Student: The target is a DUF1798 family protein from Bacillus: MKNSQALMYTKQLETLLLEIDDIYEKTRDSKEEHDFYKIIEPFVNHAIELSSKWREAIDVIIAERSTYFIGERQLDQIQDNISKLSVQAFHYMTSYKLFKSYLQSTKFLLTTIIRQLQR

The starting nanobody, numbered sequentially like the target, is: QVQLVESGGGLVQAGGSLRLSCAASRRLSYSSAMAWFRQAPGKEREFVAKIALRDGSTTYGDSVKGRFTISRDNAEYLVYLQMDSLKPEDTAVYYCAAQLVAIADVSAETFFYWGQGTQVTVSS

Folding the sequences together gives this model.
């Protein structure tokens, strides 16, 4: 079902945000620099691929249901945030306040979408 | 944060068997892989075995092929290393490790999470 596929990808993005947060906390504590080709690039590519699959699935649902209302700007914001956070999590100098703010706002939007998909 | 905890180490006679376990404090993504490394005194850390969580595919170091088997529990948080036909050369601290995303490169620097290790001692 198209709705179940969109729900699956949205939940996978929620899990990805937990992973991003865990990476950031560990990186901040250790202050280690990570190998770009062996650690950072594979993870960032995965995050971008997942958000792209998610966007394709969500766009189908929105096109088919007039009762779902999520703005294109909010969907773009989710993708932008995931791309930025997936890289920033590996840099210990990333602002804690800004990182957590974008993380929390993205999680809020994903949670809202999940609730709409489950109606 | 994800924590990896090894158990099952100990003393065993040559020719014997041991089963190591690794528990993850939180479910890892299907895209991840879990692995075992070992480090003998005075030696560098050596890759032992890896299992990709998506499809269960496995990779083994040359020195353990045919003797060791990596597997996972359907409960999703446990990975095992069955070690058979043990030799004194297998004596080492065994570490559980995880790649954030499974890739073919098994060098230690591709693994983001590490456990604290469990001692395996094989007496002759």
């Amino acid at each position: 079902m198209k709705n179940s596929q969109a729900l699956m990808y949205t939940k996978q993005l929620e899990t990805l945000l937990l992973e991003i947060d865990d990476i950031y906390e560990k990186t901040r504590d250790s202050k280690e620099e990570h190998d770009f080709y062996k650690i950072i690039e594979p993870f960032v590519n995965h995050a971008i691929e997942l958000s792209s699959k998610w966007r394709e699935a969500i766009d189908v649902i929105i096109a088919e249901r007039s009762t779902y209302f999520i703005g294109e700007r909010q969907l773009d914001q989710i993708q932008d945030n995931i791309s930025k956070l997936s890289v920033q999590a590996f840099h210990y100098m990333t602002s804690y306040k800004l990182f957590k703010s974008y993380l929390q706002s993205t999680k809020f939007l994903l949670t809202t979408i999940i609730r709409q998909l489950q109606r | 944060q994800v924590q990896l905890v090894e158990s099952g180490g100990g003393l065993v006679q040559a020719g014997g068997s041991l089963r190591l376990s690794c528990a993850a404090s939180r479910r890892l993504s299907y895209s991840s892989a879990m692995a075992w490394f070992r480090q003998a005194p005075g030696k560098e850390r050596e890759f032992v075995a890896k299992i990709a969580l998506r499809d269960g595919s496995t990779t083994y170091g040359d020195s353990v092929k045919g003797r060791f088997t990596i597997s996972r529990d359907n409960a999703e948080y446990l990975v095992y290393l069955q070690m058979d036909s043990l030799k004194p050369e297998d004596t080492a601290v065994y570490y559980c490790a995880a790649q954030l995303v499974a890739i073919a490169d098994v060098s230690a620097e591709t693994f983001f999470y590490w456990g604290q290790g469990t001692q395996v001692t094989v007496s002759s």

All structures and binding outcomes here are computed predictions, and none is measured in an assay.

Should the S31H variant be considered a predicted downgrade from the starting design?

Tutor: No, an upgrade, and it becomes the running best. The binder's Ser31, in CDR1, only grazes the target's His46. His31 packs against that residue and hydrogen-bonds to both it and Glu19, so its longer reach may be what helps here. Elsewhere, the binder's Val2 gains contact with the target's Asp22, and its Ser29 with Glu19, while its Glu109 loses a salt bridge to Lys38.

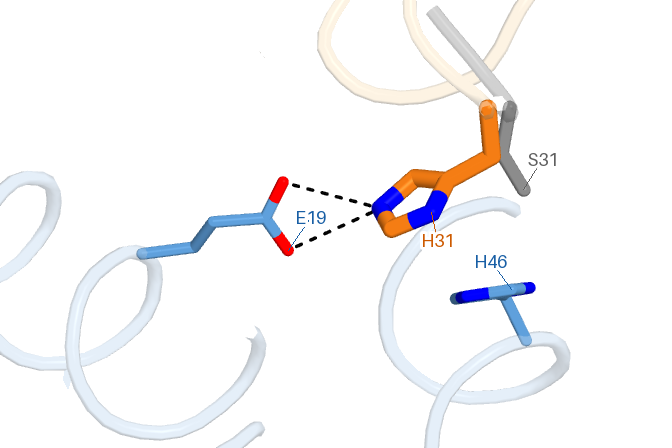
S31H beside the target's Glu19 and His46, with the old side chain gray, the new one orange and target residues blue. In every panel, a dashed line is a polar contact in that particular model; the text goes by what most predictions agree on, which may be fewer bonds.

Student: Does I103T/S107G/F112S/Y113W impair predicted binding?

Tutor: Yes, severely, and no reliable pose emerges. All four swaps lie in CDR3. In the running best, Ile103 and Ser107 hardly meet the target, but Phe112 nestles against its Ile23, Lys26, His34, Ile39 and Phe90, and Tyr113 rests on its Lys26. Replacing Phe112 with a small, polar serine is a plausible cause, though the swaps cannot be judged separately.

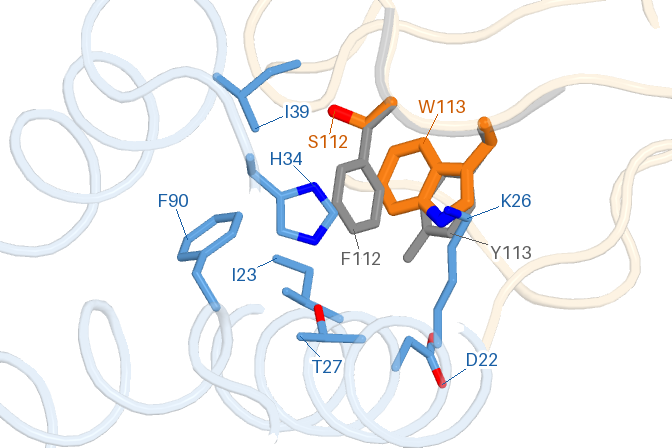
F112S and Y113W laid onto the earlier pose, near the target's Ile23, Lys26, His34, Ile39 and Phe90.

Student: Claim: the E109M variant and the running best are predicted to bind about equally. True or false?

Tutor: True, about equally, so the running best stands. Glu109, in CDR3, lies against the target's Lys38. Methionine keeps that contact and adds the target's Asp35, while the binder's Ser29 slips off Glu19. The glutamate has no salt bridge at this stage, which may be why its charge is not missed.

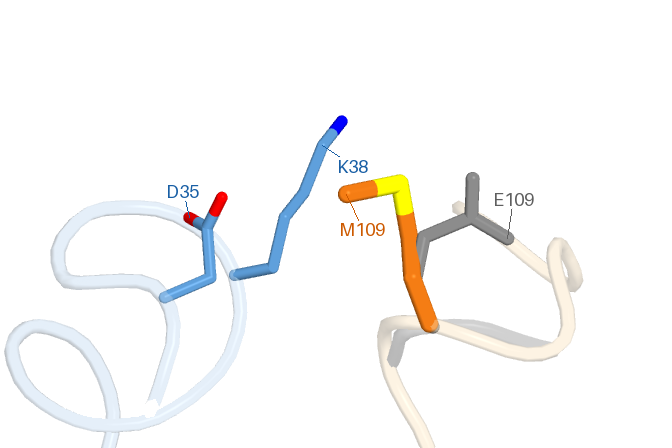
E109M beside the target's Asp35 and Lys38.

Student: Is the H31S/S32R/Q99E/I103R variant predicted to be a stronger binder?

Tutor: No, a much weaker one, with no trustworthy pose. It gives up the CDR1 histidine that bonds to the target's Glu19 and His46. It also puts charges at Ser32 in CDR1 and at Gln99 and Ile103 in CDR3, which have little or no contact with the target. The old contacts do not single out a culprit.

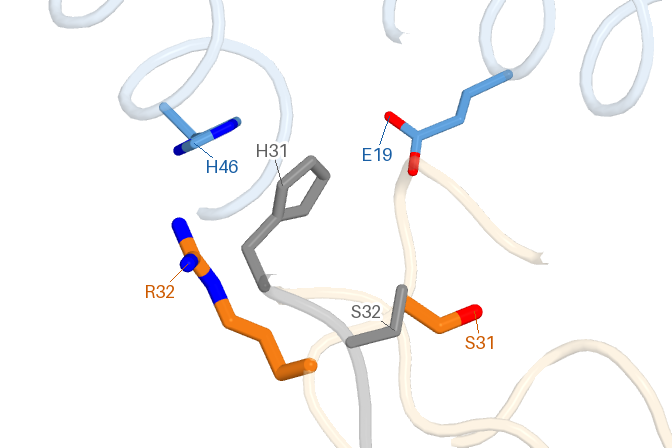
H31S and S32R laid onto the earlier pose, near the target's Glu19 and His46.

Student: Comment on whether F112I favours or disfavours binding in the model.

Tutor: It strongly disfavours binding. Isoleucine at this CDR3 position still touches the target's Lys26, His34 and Ile39, but loses Ile23 and Phe90. A new hydrogen bond from the binder's Ser107 to Lys38 does not compensate. Both side chains are hydrophobic, so the likely issue is shape: the flat phenyl ring spans a patch that a shorter, branched chain cannot cover.

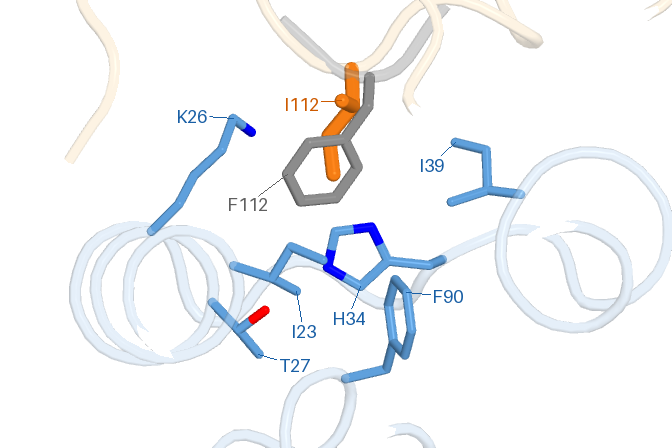
F112I among the target's Ile23, Lys26, His34, Ile39 and Phe90.

Student: I'd welcome your opinion on whether L100Y/V101F/S107W/F112H pushes the predicted affinity up or down.

Tutor: Far down, and the model cannot place the binder with confidence. In CDR3, Leu100 normally sits against the target's Ile23, Phe43 and Phe90, and Val101 against its Phe43 and His46. Larger rings there may crowd the fit, while histidine makes position 112 more polar. Ser107, which only brushes the target's Lys38, grows too, so the blame cannot be assigned.

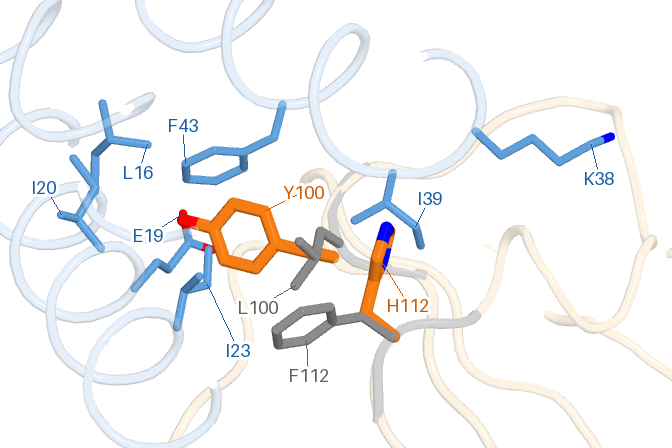
L100Y and F112H laid onto the earlier pose, near the target's Glu19, Ile23, Ile39 and Phe43.

Student: Should I expect I103R alone to be a downgrade from the running best?

Tutor: No, it is a predicted upgrade and is carried forward. Ile103 only skims the target's Lys38 and Pro42, whereas arginine hydrogen-bonds to the backbone of Tyr37 and Lys38 in a target loop. A long hydrogen-bond donor seems to suit that backbone. This swap also appears in an earlier, much weaker combination, which shows how a group can hide a useful change.

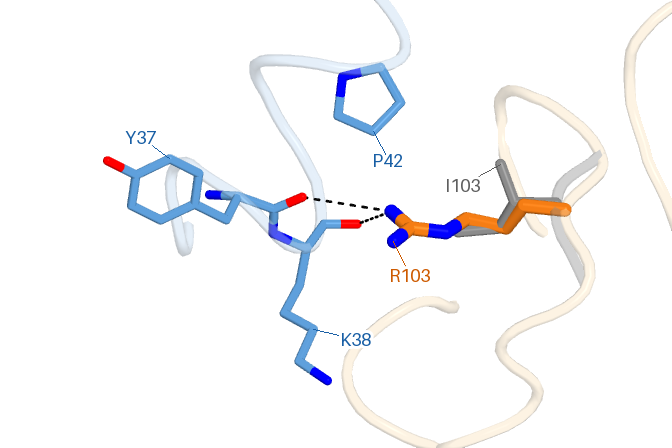
I103R beside the target's Tyr37, Lys38 and Pro42.

Student: Is R26P/D105Y/F112D/Y113W expected to impair binding?

Tutor: Yes, heavily, leaving no dependable pose. The swaps remove the salt bridges from Arg26 in CDR1 to the target's Asp22 and from Asp105 in CDR3 to its Lys38. They also put a charge where Phe112 meets hydrophobic residues and enlarge the ring resting on the target's Lys26. Any of these could contribute.

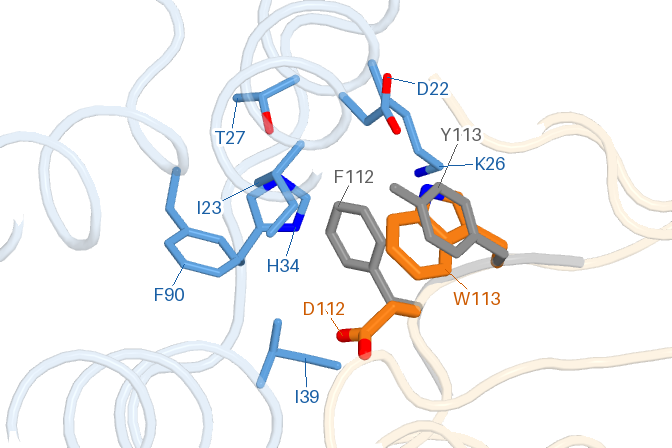
F112D and Y113W laid onto the earlier pose, near the target's Asp22, Ile23, Lys26, Ile39 and Phe90.

Student: True or false: the Y30D/H31S/A52D/E109D variant and the running best bind about equally in the model?

Tutor: False; the variant is predicted to bind better and becomes the running best. Asp109 forms a salt bridge with the target's Lys38, which the glutamate was only leaning on, although the binder's Thr110 loses touch with that lysine. In CDR1, Asp30 gives up tyrosine's packing and hydrogen bond with the target's Gln12, and Ser31 bonds to His46 but not Glu19. Position 52, in CDR2, has no lasting contact either way. The salt bridge is an appealing explanation, but no swap is isolated. Evidently this combination does not need His31.

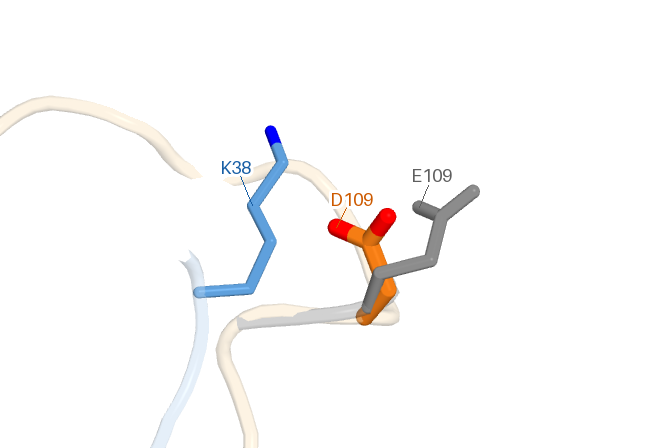
E109D beside the target's Lys38.

Student: Does the model make the Y113H variant a stronger binder?

Tutor: No, a far weaker one, and the pose shifts. Tyr113 lies on the target's Lys26, whereas histidine meets Asp22 instead. The binder's Gln1 loses its hydrogen bond to Asp29, and its Val2 and Arg26 lose their hold on Asp22. New contacts, from the binder's Ser31 to Gln12 and its Leu100 to Leu18 and Glu19, do not make up for this. The tyrosine ring along the lysine chain may help keep the binder in register.

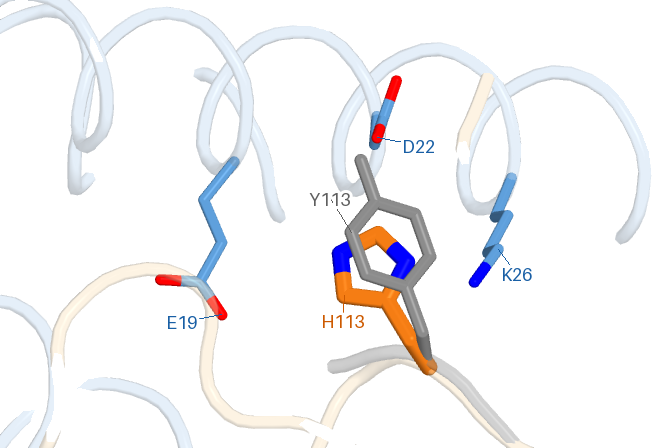
Y113H near the target's Glu19, Asp22 and Lys26, with the old binder laid onto the new pose.

Student: Does R103Q favour or disfavour predicted binding?

Tutor: It does neither, and Arg103 stays. In the running best, arginine bonds to the backbone of the target's Lys38. Glutamine does the same and also touches Pro42, while the binder's Ser107 and Thr110 pick up contacts with Lys38. This suggests that the backbone hydrogen bond matters more than the positive charge.

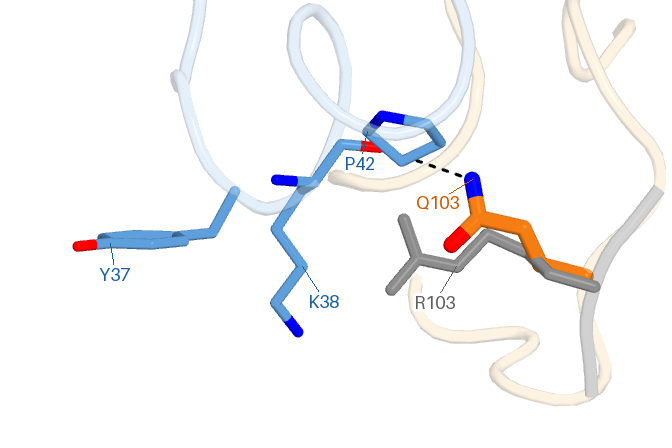
R103Q beside the target's Tyr37, Lys38 and Pro42.

Student: In your opinion, does V101N move the computed affinity up or down?

Tutor: Down, by a lot. Asparagine trades valine's packing on the target's Phe43 and His46 for a hydrogen bond to the backbone of Pro42. The binder's Arg103 also loses its backbone bond, though its Ser31 gains packing on His46. A polar amide is probably a poor substitute for a compact nonpolar group against these rings.

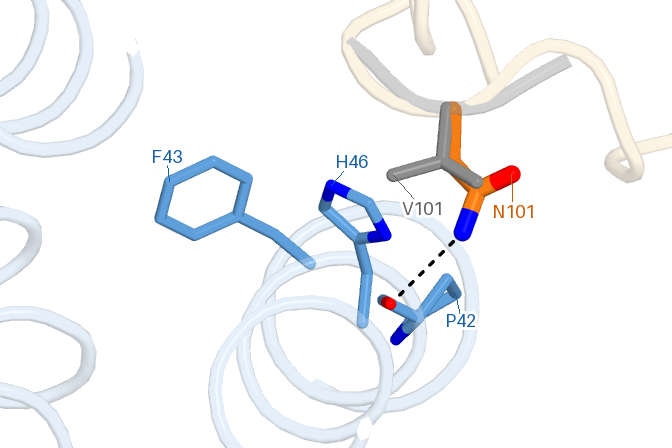
V101N beside the target's Pro42, Phe43 and His46.

Student: Would the D105Q variant count as a predicted downgrade from the running best?

Tutor: Yes, a downgrade. Asp105 forms a salt bridge with the target's Lys38, while the neutral glutamine merely brushes Pro42. The lost charge pairing is the likely cost.

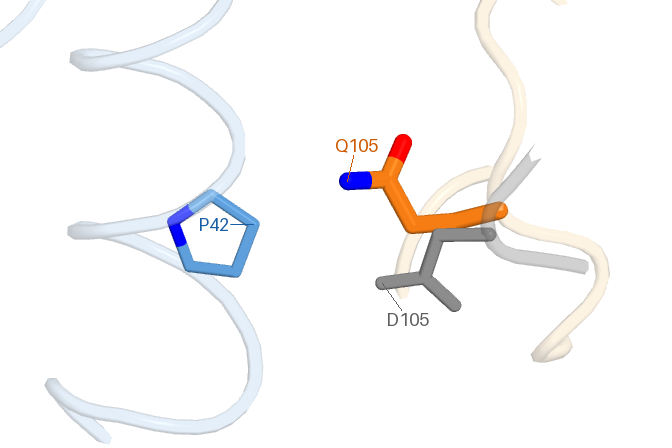
D105Q near the target's Pro42, with the old binder laid onto the new pose.

Student: Does D109F impair binding in the prediction?

Tutor: Yes, binding is impaired. Phenylalanine still lies against the target's Lys38 but cannot form aspartate's salt bridge. That fits the earlier result with methionine: removing the acid here seems to cost something only when it is actually paired with the lysine.

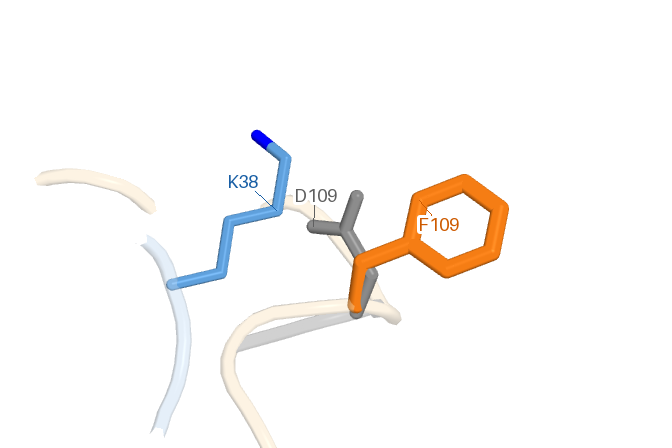
D109F beside the target's Lys38.

Student: Claim: the Y113N variant is expected to bind about as well as the running best. True or false?

Tutor: False; it is predicted to bind far worse, with no convincing pose. Asparagine lacks the broad ring that Tyr113 lays against the target's Lys26. Together with the histidine result, this suggests that a smaller polar side chain cannot do that job.

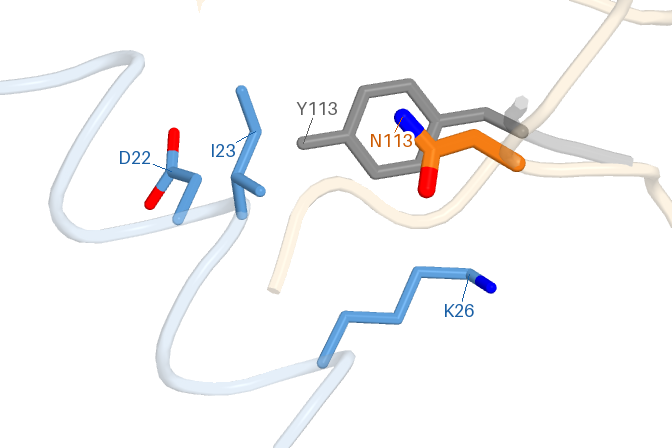
Y113N laid onto the earlier pose, near the target's Asp22, Ile23 and Lys26.

Student: Is the L100P variant a stronger binder in the model?

Tutor: No, it is much weaker. Proline keeps the contact with the target's Phe43 but loses leucine's reach to Ile23 and Phe90, and it may also constrain the CDR3 backbone. Added packing from the binder's Arg103 on Pro42 and its Thr110 on Lys38 does not offset the loss.

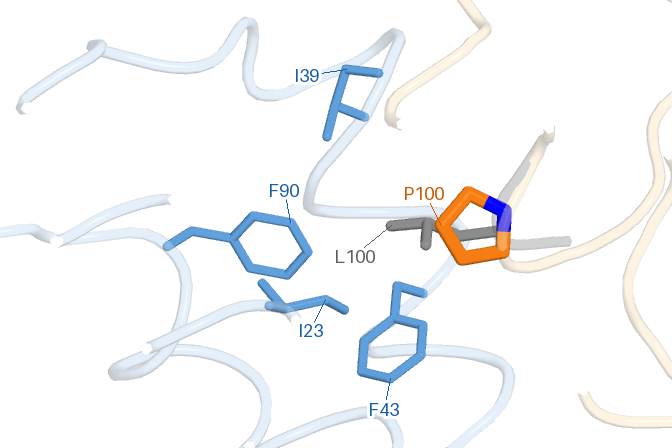
L100P among the target's Ile23, Ile39, Phe43 and Phe90.

Student: Which design comes out best overall?

Tutor: The one carrying Y30D/A52D/I103R/E109D, with position 31 back to serine. It is predicted to bind far better than the start, and its modelled interface is confident. Its sequence is: QVQLVESGGGLVQAGGSLRLSCAASRRLSDSSAMAWFRQAPGKEREFVAKIDLRDGSTTYGDSVKGRFTISRDNAEYLVYLQMDSLKPEDTAVYYCAAQLVARADVSADTFFYWGQGTQVTVSS

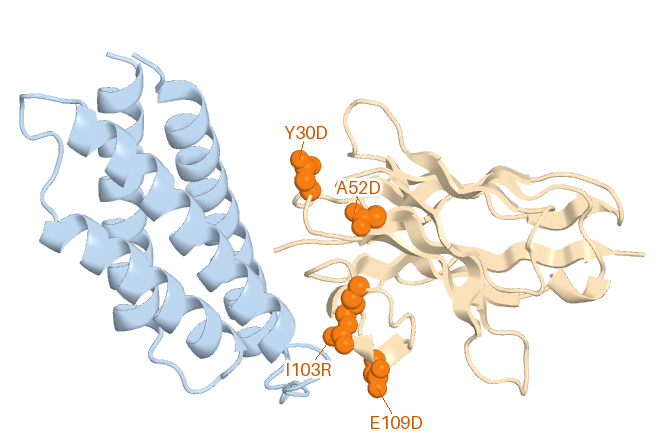
The final complex, with the target pale blue, the binder pale orange and the side chains that differ from the start as orange spheres.

Student: What does this target want from a binder?

Tutor: The predictions favour a closely fitted core in CDR3. The binder's Leu100 and Phe112 share the target's Ile23 and Phe90, Val101 supplies a compact nonpolar group against Phe43 and His46, and Tyr113 lays its ring on Lys26.

Around the target's Lys38, they favour acids at binder positions 105 and 109 that pair with its side chain, and a donor such as arginine or glutamine at 103 for its backbone. The model also retains polar links from the binder's Gln1 to Asp29, Arg26 to Asp22, Ser29 to Glu19 and Ser31 to His46, though their individual worth is less clear.

The predictions argue against neutralizing the paired acids and, above all, against shortening the core side chains or making them more polar. Contacts gained elsewhere never repay that lost fit in these variants.